A proline, with its rigid ring and no backbone NH, sits in a strand of the HIT domain-containing protein from Pseudomonas. That strand and the nearby helices form the site addressed here by an antibody Fv. All structures and binding effects below are inferred by computation, and none has been measured.

Target sequence: MFALDSRLQQDTLPVGDFPLCRLVLMNDAQYPWFILVPRRDEISELFQLDTDDQQQLWQETTALAEMLKDTFGADKMNVATLGNMVSQLHMHVIVRRCGFHADSDTHSTHIRTV

Starting antibody: VH: EVQLVESGGGLVQPGGSLRLSCAASGYSNILYAINWVRQAPGKGLEWVGDILMIFGITNYNQNFKDRFTISRDKSKNTAYLQMNSLRAEDTAVYYCARSGIGGKHFNVLDYWGQGTLVTVSS VL: DIQMTQSPSSLSASVGDRVTITCRASESVYEYGRIFLNWFQQKPGKAPKLLIYSASTLQSGVPSRFSGSGSGTDFTLTISSLQPEDFATYYCHQNRGTPQAFGQGTKVEIK

A model of the two together, with the target as the first chain:
Amino acid sequence: MFALDSRLQQDTLPVGDFPLCRLVLMNDAQYPWFILVPRRDEISELFQLDTDDQQQLWQETTALAEMLKDTFGADKMNVATLGNMVSQLHMHVIVRRCGFHADSDTHSTHIRTV
Amino acid sequence: EVQLVESGGGLVQPGGSLRLSCAASGYSNILYAINWVRQAPGKGLEWVGDILMIFGITNYNQNFKDRFTISRDKSKNTAYLQMNSLRAEDTAVYYCARSGIGGKHFNVLDYWGQGTLVTVSS
Amino acid sequence: DIQMTQSPSSLSASVGDRVTITCRASESVYEYGRIFLNWFQQKPGKAPKLLIYSASTLQSGVPSRFSGSGSGTDFTLTISSLQPEDFATYYCHQNRGTPQAFGQGTKVEIK
Repeated sequence: MFALDSRLQQDTLPVGDFPLCRLVLMNDAQYPWFILVPRRDEISELFQLDTDDQQQLWQETTALAEMLKDTFGADKMNVATLGNMVSQLHMHVIVRRCGFHADSDTHSTHIRTV
Repeated sequence: EVQLVESGGGLVQPGGSLRLSCAASGYSNILYAINWVRQAPGKGLEWVGDILMIFGITNYNQNFKDRFTISRDKSKNTAYLQMNSLRAEDTAVYYCARSGIGGKHFNVLDYWGQGTLVTVSS
Repeated sequence: DIQMTQSPSSLSASVGDRVTITCRASESVYEYGRIFLNWFQQKPGKAPKLLIYSASTLQSGVPSRFSGSGSGTDFTLTISSLQPEDFATYYCHQNRGTPQAFGQGTKVEIK
């Protein structure tokens, strides 16, 4: 049975489920930081997903990234999978505002409404 | 101030269809779900389902999944409950309620509309 | 599915009485470091009103005579000194699992 890794569970809020992935939101991040976790048992690497699931994961990841970029007015979307601390396969989708210019307030990213 | 207004209720014959609307306004936070909750006369509250407005992710009480569909129009901040194959036991007040998806009020039904009455009878 | 059982179904009480309502979930409502158990008040003809979320946290604007406690599967709503405006139906609610679920309700009536 699918279970979210305990470290992810402690550090996130459950947002909802796409057809394949559980969507969670990182607590207390300085910028909108979402994570997709394929709901499959014993998966730690992308290549362990079958071809259809790999395709579905990518479709959900890119759809999420586009929706977040539009919603938050992001300068950049960062997408990555990193397994340094948590071996369960998870895809980070992170809203970034790249600030080289202007006052310090323009360098921060927060979950905001318009 | 957050406001939710249901509309679209009324009298409908068994086997008929009806679409309810829940118009949401007054937010500063765009990360929320609209929930549909119904209450038959003299009965308790029954969760029908929800939709996460920004992403379109839906969840259903399985008792309704084959007959009811939840959708939204993100540009109008409006959620819809399409009810098909209606039965007398679907007679109820239908509420929409909001739940936020961030912060300490995570997924709590903290704002409710006034409800709209659906009556299913011959 | 997580079933919610409230007790009692109804009770009669006088102004000033201490009232206790219990709620049992068929499985734990704890996940993500949070307790997904809430309490609502509903008066006739009105929408439910959130009183308590996360088992014990008072919603803004709710009088301090309301309190919640419990953990795991067993939870309690307490009204320390019943007021005239507290005669209503009370529901517990879980929002950990899908479907979300309410208890059957507890009607608090004037004695």

Heavy-chain residues carry the prefix H: and light-chain residues L:, while target residues, such as that proline, P14, have none. Numbering runs sequentially along each chain and follows no antibody scheme. Each design is made from and compared with the reference, the best design so far, which at first is the starting antibody.

## Design 1: L:36

Q: What happens when F changes to W at position L:36, in CDR-L1?

A: The replacement is predicted to improve binding. L:F36 has no steady contact with the target, whereas L:W36 rests against P14. The larger indole probably spans a gap, and aromatic faces pair well with proline rings. This design becomes the reference.

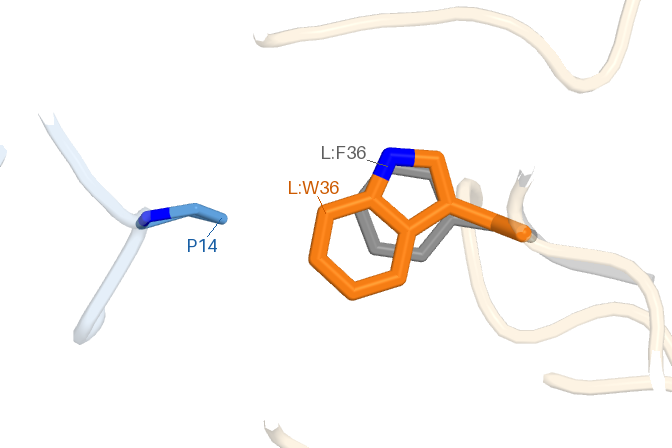
F to W at position L:36 beside P14, with the old side chain gray, the new one orange and target residues blue. Throughout, dashed lines are the polar contacts of just the one model drawn; the text goes by what most predictions agree on, which may be fewer bonds.

## Design 2: H:55

Q: What is the effect of F to D at position H:55, in CDR-H2?

A: The design is predicted to bind far worse. H:F55 nestles among V15, L23, F34, L64, M67 and L68, a hydrophobic pocket between strands and helix. With aspartate, the antibody cannot be placed reliably. A small charged group would presumably underfill the pocket and shed water without finding a polar partner. The reference stays.

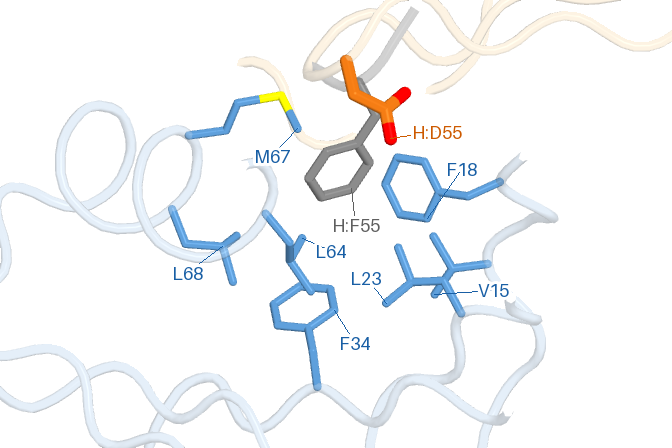
F to D at position H:55, overlaid on the earlier pose, with V15, L23, F34, L64, M67 and L68.

## Design 3: L:32

Q: How does Y to I at position L:32, in CDR-L1, fare?

A: The modelled interaction gets much weaker. L:Y32 lies against L4, Q9, L13 and P14, and its backbone hydrogen-bonds to Q9. The isoleucine design has no dependable binding geometry and is dropped. Hydrophobicity alone seems insufficient, perhaps because a short, branched side chain cannot cover the same surface as a ring.

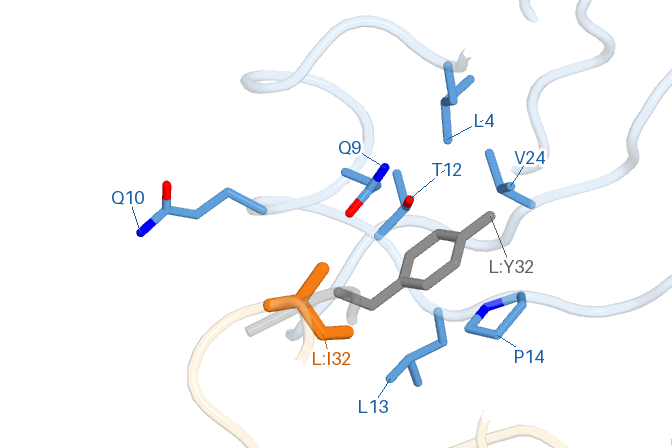
Y to I at position L:32, overlaid on the earlier pose, near L4, Q9, L13 and P14.

## Design 4: H:52, H:101, L:31 and L:32

Q: What comes of combining L to I at position H:52, I to E at H:101, E to D at L:31 and Y to R at L:32?

A: The set is predicted to be very harmful. In the reference, H:L52 and H:I101 (in CDR-H3) both contact V15, L:E31 grazes Q9, and L:Y32 covers the patch around P14. Afterwards, the model finds no trustworthy arrangement. Losing the tyrosine and putting a charge beside V15 are both plausible causes, but they cannot be separated here. Nothing is kept.

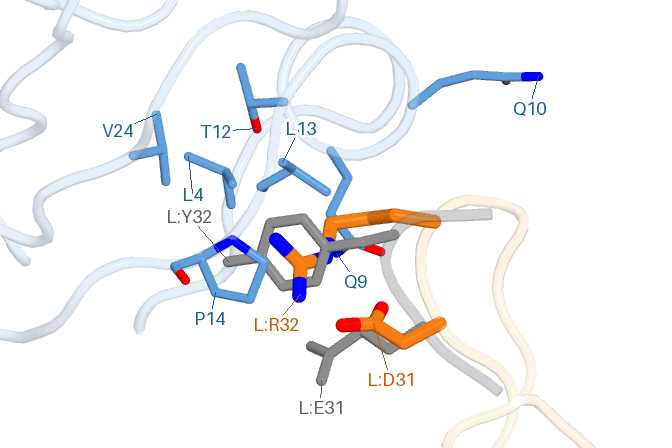
Y to R at position L:32 and E to D at L:31, overlaid on the earlier pose, near L4, Q9, L13 and P14.

## Design 5: H:106

Q: What does F to H at position H:106, in CDR-H3, do?

A: The design is predicted to bind better. H:H106 preserves the phenylalanine's contacts with L13 and P14 and adds a hydrogen bond to the backbone of P14. Histidine likely suits this spot because it offers both a flat ring for packing and a nitrogen that can donate to a backbone carbonyl. This is the new reference.

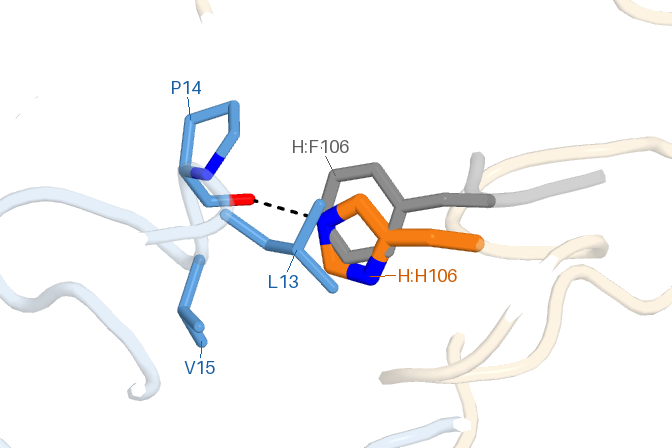
F to H at position H:106, with L13, P14 and V15.

## Design 6: H:30, H:52, H:107 and L:33

Q: What follows from I to P at position H:30, L to V at H:52, N to G at H:107 and G to N at L:33?

A: The modelled interaction gets stronger. H:P30, in CDR-H1, meets T71 and F72 just as isoleucine does. The shorter H:V52 only brushes V15, and H:G107 gives up a faint contact with P14. L:N33 reaches Q10, where glycine has no steady contact. Proline might stiffen its loop and glycine might relieve strain, but no single replacement can be credited. All four pass into the reference.

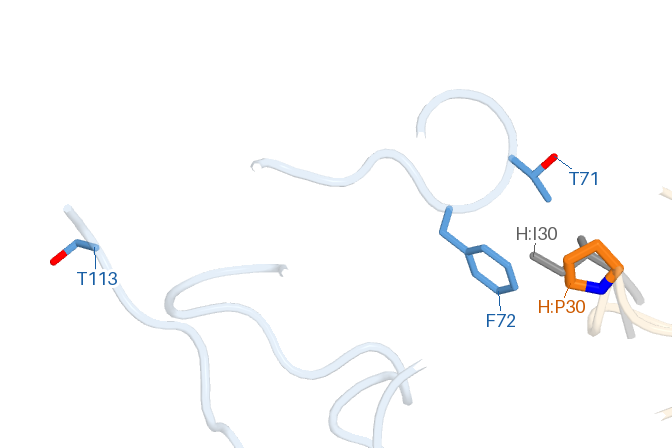
I to P at position H:30, with T71, F72 and T113.

## Design 7: L:32

Q: What is the result of Y to P at position L:32?

A: The replacement is predicted to impair binding severely. Proline holds none of the tyrosine's contacts and restricts the loop's backbone. L:E31 gains a hydrogen bond to Q9, and L:N33 trades its packing against Q10 for a bond to that residue's backbone. These apparently cannot make up for the missing aromatic ring, and the tyrosine stays.

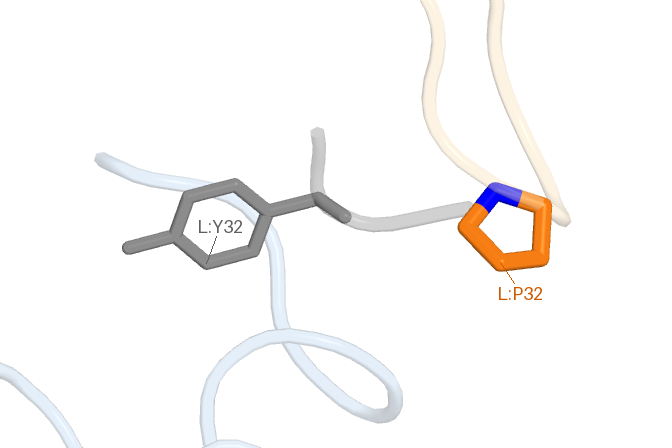
Y to P at position L:32, with the old binder overlaid on the new pose and no target residue close enough to draw.

## Design 8: H:54, H:102, L:32 and L:33

Q: How does the antibody respond to I to F at position H:54, G to S at H:102, Y to A at L:32 and N to S at L:33?

A: It is predicted to bind far worse. In the reference, H:I54 leans on T71, H:G102 skims L13 and L25, and L:N33 meets Q10. The new design has no reliable pose in which to read contacts. Cutting L:Y32 down to a methyl group is a likely contributor, though larger heavy-chain residues could also crowd the interface. The set is discarded.

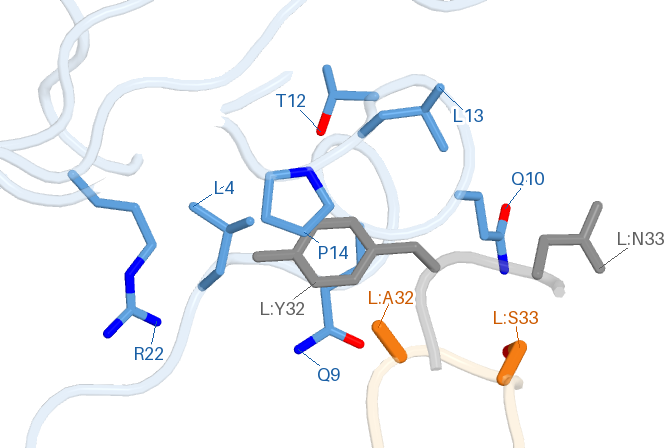
Y to A at position L:32 and N to S at L:33, near L4, Q9, Q10, L13 and P14.

## Design 9: L:32

Q: Where does Y to S at position L:32 lead?

A: The modelled interaction gets weaker. L:S32 hydrogen-bonds to the backbone of Q9 and T12 but loses the tyrosine's packing. L:W36 shifts from P14 to L13, H:V52 settles against V15, and L:E31 bonds to Q9. These new contacts may explain why the predicted loss is milder than with isoleucine or proline. The reference stands.

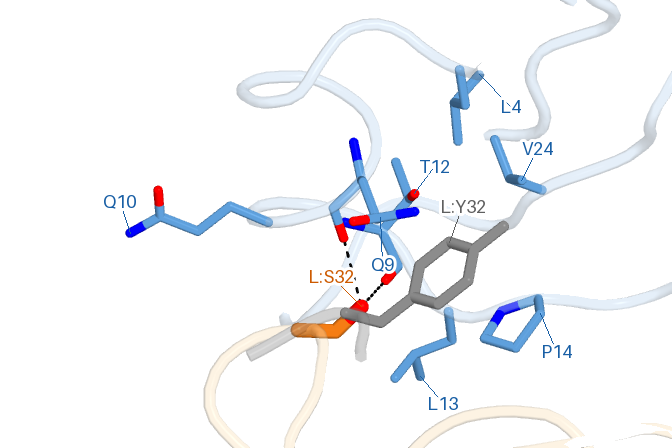
Y to S at position L:32, with L4, Q9, T12, L13 and P14.

## Design 10: H:57

Q: What happens with I to Y at position H:57, in CDR-H2?

A: The replacement is predicted to be very harmful. H:I57 contacts G16, D17 and F18, whereas tyrosine keeps G16 and D17 but loses F18. The backbone bond from L:Y32 to Q9 also disappears. The long ring may fit poorly beside the pocket, although these contact changes do not fully explain so large an effect. Isoleucine stays.

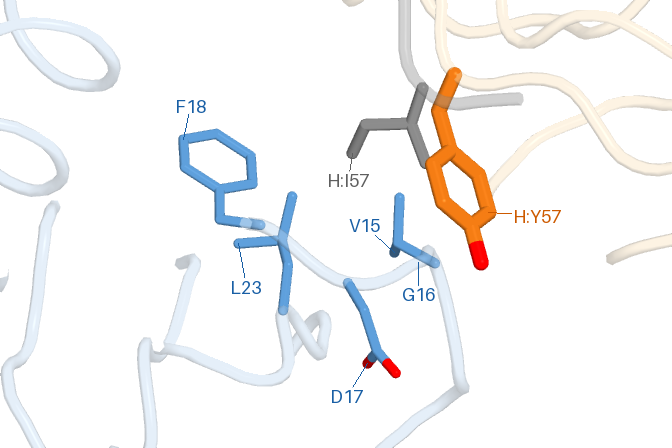
I to Y at position H:57, with G16, D17 and F18.

## Design 11: L:32

Q: How does Y to K at position L:32 turn out?

A: The design is predicted to bind much worse. L:K32 bonds to the backbone of Q9 and T12 and lies along Q10 and T12, leaving L4, L13 and P14. Contacts form between H:V52 and V15, H:I57 and L23, and L:E31 and Q9, but H:I101 loses V15, L:N33 loses Q10 and L:W36 loses P14. A flexible, charged chain seems a poor substitute for a ring on this largely nonpolar patch, and it is not kept.

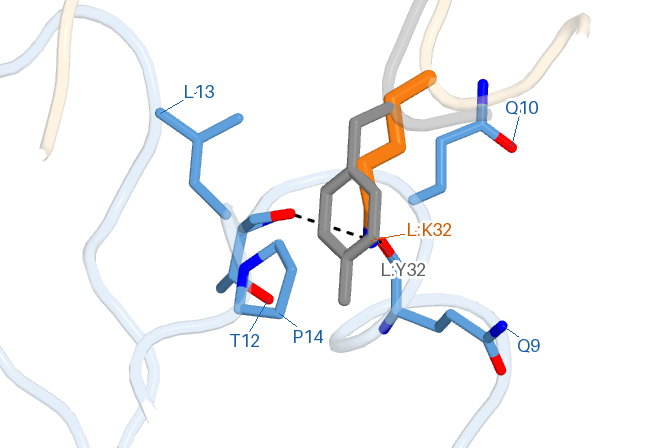
Y to K at position L:32, with the old binder overlaid on the new pose, near Q9, Q10, T12, L13 and P14.

## Design 12: H:101

Q: What is the effect of I to A at position H:101?

A: The replacement is predicted to impair binding. Isoleucine presses against V15, while alanine merely grazes L25. A methyl group is probably too short to bury the valine, so the reference keeps H:I101.

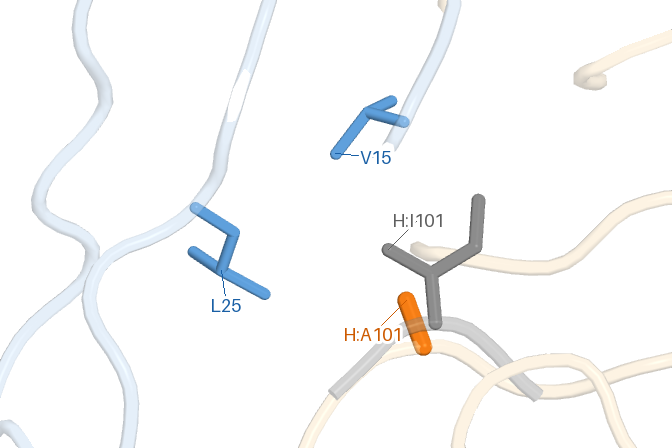
I to A at position H:101, with V15 and L25.

## Design 13: H:30, H:54, H:106 and L:31

Q: What comes of P to L at position H:30, I to L at H:54, H to D at H:106 and E to D at L:31?

A: The modelled interaction gets far weaker. H:L30 leaves T71 and F72, although H:L54 still meets T71. H:D106 keeps L13 but loses both packing and hydrogen bonding with P14, and L:D31 hardly reaches Q9. Elsewhere, H:L31 loses F72, L:N33 loses Q10 and L:Y32 loses its bond to Q9. Charged aspartate cannot donate to a carbonyl, which may matter, but the cause is not isolated. The design is set aside.

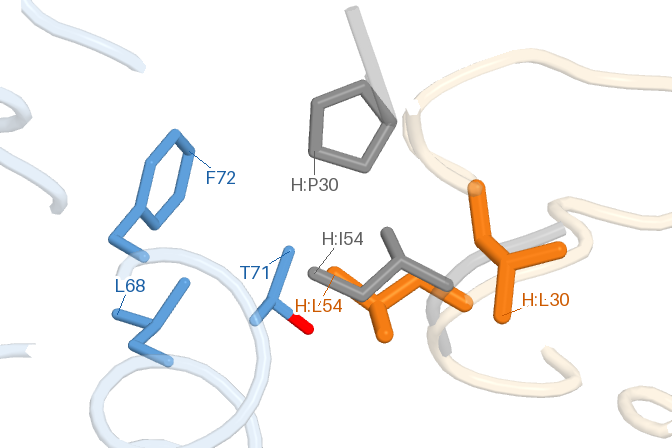
I to L at position H:54 and P to L at H:30, with L68, T71 and F72.

## Design 14: H:30, H:31, H:54 and L:31

Q: What follows from P to R at position H:30, L to N at H:31, I to L at H:54 and E to D at L:31?

A: The combination is predicted to be harmful. H:R30 has no steady hold on T71 or F72, and H:N31 only brushes F72, where leucine contacts both F34 and F72. H:L54 retains T71, and L:D31 just grazes Q9. H:N29 picks up T71, while L:Y32 gains T12 and loses its bond to Q9. Polar residues may suit this aromatic surface poorly, though their share is uncertain. The reference is unchanged.

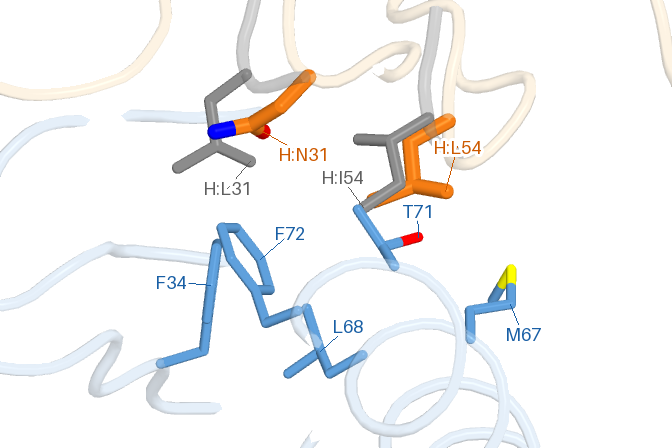
L to N at position H:31 and I to L at H:54, with F34, L68, T71 and F72.

## Design 15: H:54

Q: What does I to L at position H:54 do alone?

A: It is predicted to be harmless, with no clear gain, so isoleucine stays. Both isomers rest on T71, which suggests this replacement does not by itself explain designs 13 and 14. The L:Y32 bond to Q9 and the L:N33 contact with Q10 vanish, so neither seems essential.

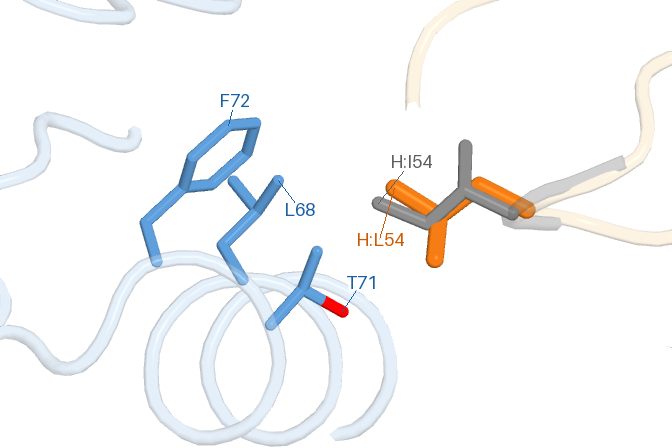
I to L at position H:54, with L68, T71 and F72.

## Design 16: L:33

Q: What is the result of N to G at position L:33, the starting residue?

A: Predicted binding is about the same. Asparagine lies against Q10, while glycine scarcely reaches it. That contact appears to add little, so the gain in design 6 probably comes from the heavy-chain replacements. The reference keeps L:N33.

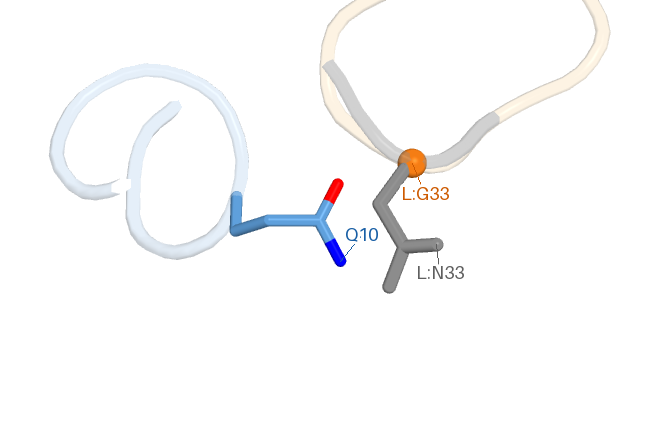
N to G at position L:33, beside Q10.

## Design 17: L:31

Q: How does E to M at position L:31 fare?

A: The modelled interaction is essentially unchanged. Methionine contacts Q9 as glutamate does, suggesting that the charge is dispensable. The backbone bond from L:Y32 to Q9 again disappears without evident cost. The reference keeps L:E31.

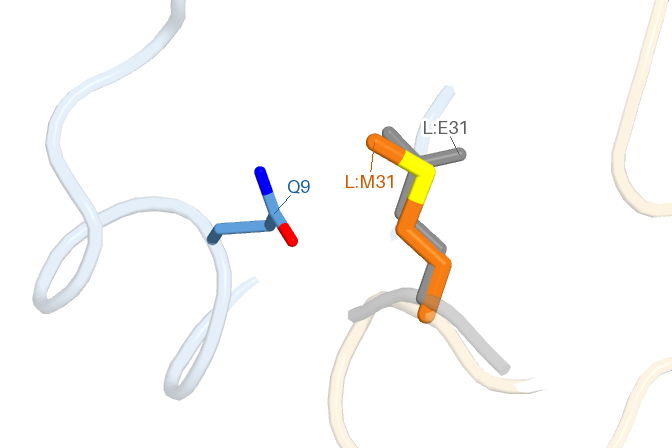
E to M at position L:31, beside Q9.

## What the target wants

The best overall is design 6, which carries H:P30, H:V52, H:H106, H:G107, L:N33 and L:W36. It is predicted to bind far better than the starting antibody, and its interface is modelled with confidence.

Final antibody: VH: EVQLVESGGGLVQPGGSLRLSCAASGYSNPLYAINWVRQAPGKGLEWVGDIVMIFGITNYNQNFKDRFTISRDKSKNTAYLQMNSLRAEDTAVYYCARSGIGGKHHGVLDYWGQGTLVTVSS VL: DIQMTQSPSSLSASVGDRVTITCRASESVYEYNRIWLNWFQQKPGKAPKLLIYSASTLQSGVPSRFSGSGSGTDFTLTISSLQPEDFATYYCHQNRGTPQAFGQGTKVEIK

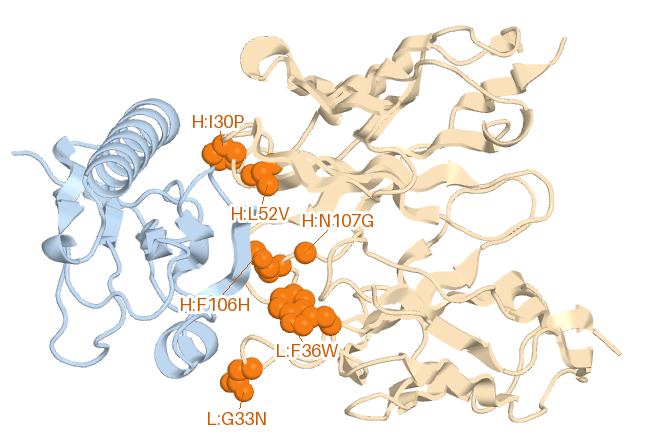
The whole final complex, with the target pale blue, the antibody pale orange and side chains that differ from the start as orange spheres.

The predictions favor two aromatic anchors: H:F55 in the hydrophobic pocket of V15, L23, F34, L64, M67 and L68, and L:Y32 across L4, Q9, L13 and P14. Around P14, they also favor tryptophan at L:36 and histidine at H:106, which both packs and bonds to the target's backbone.

Aliphatic residues support these anchors, with H:I101 on V15 and H:I57 beside F18. Less certainly, H:P30 and H:L31 suit the nonpolar surface around F72. There is some latitude for leucine at H:54, glycine at L:33 and methionine at L:31.

The predictions argue against aspartate in the pocket, tyrosine at H:57, shrinking H:101 to alanine, and trading the ring at L:32 for a nonaromatic side chain, even one that makes new hydrogen bonds.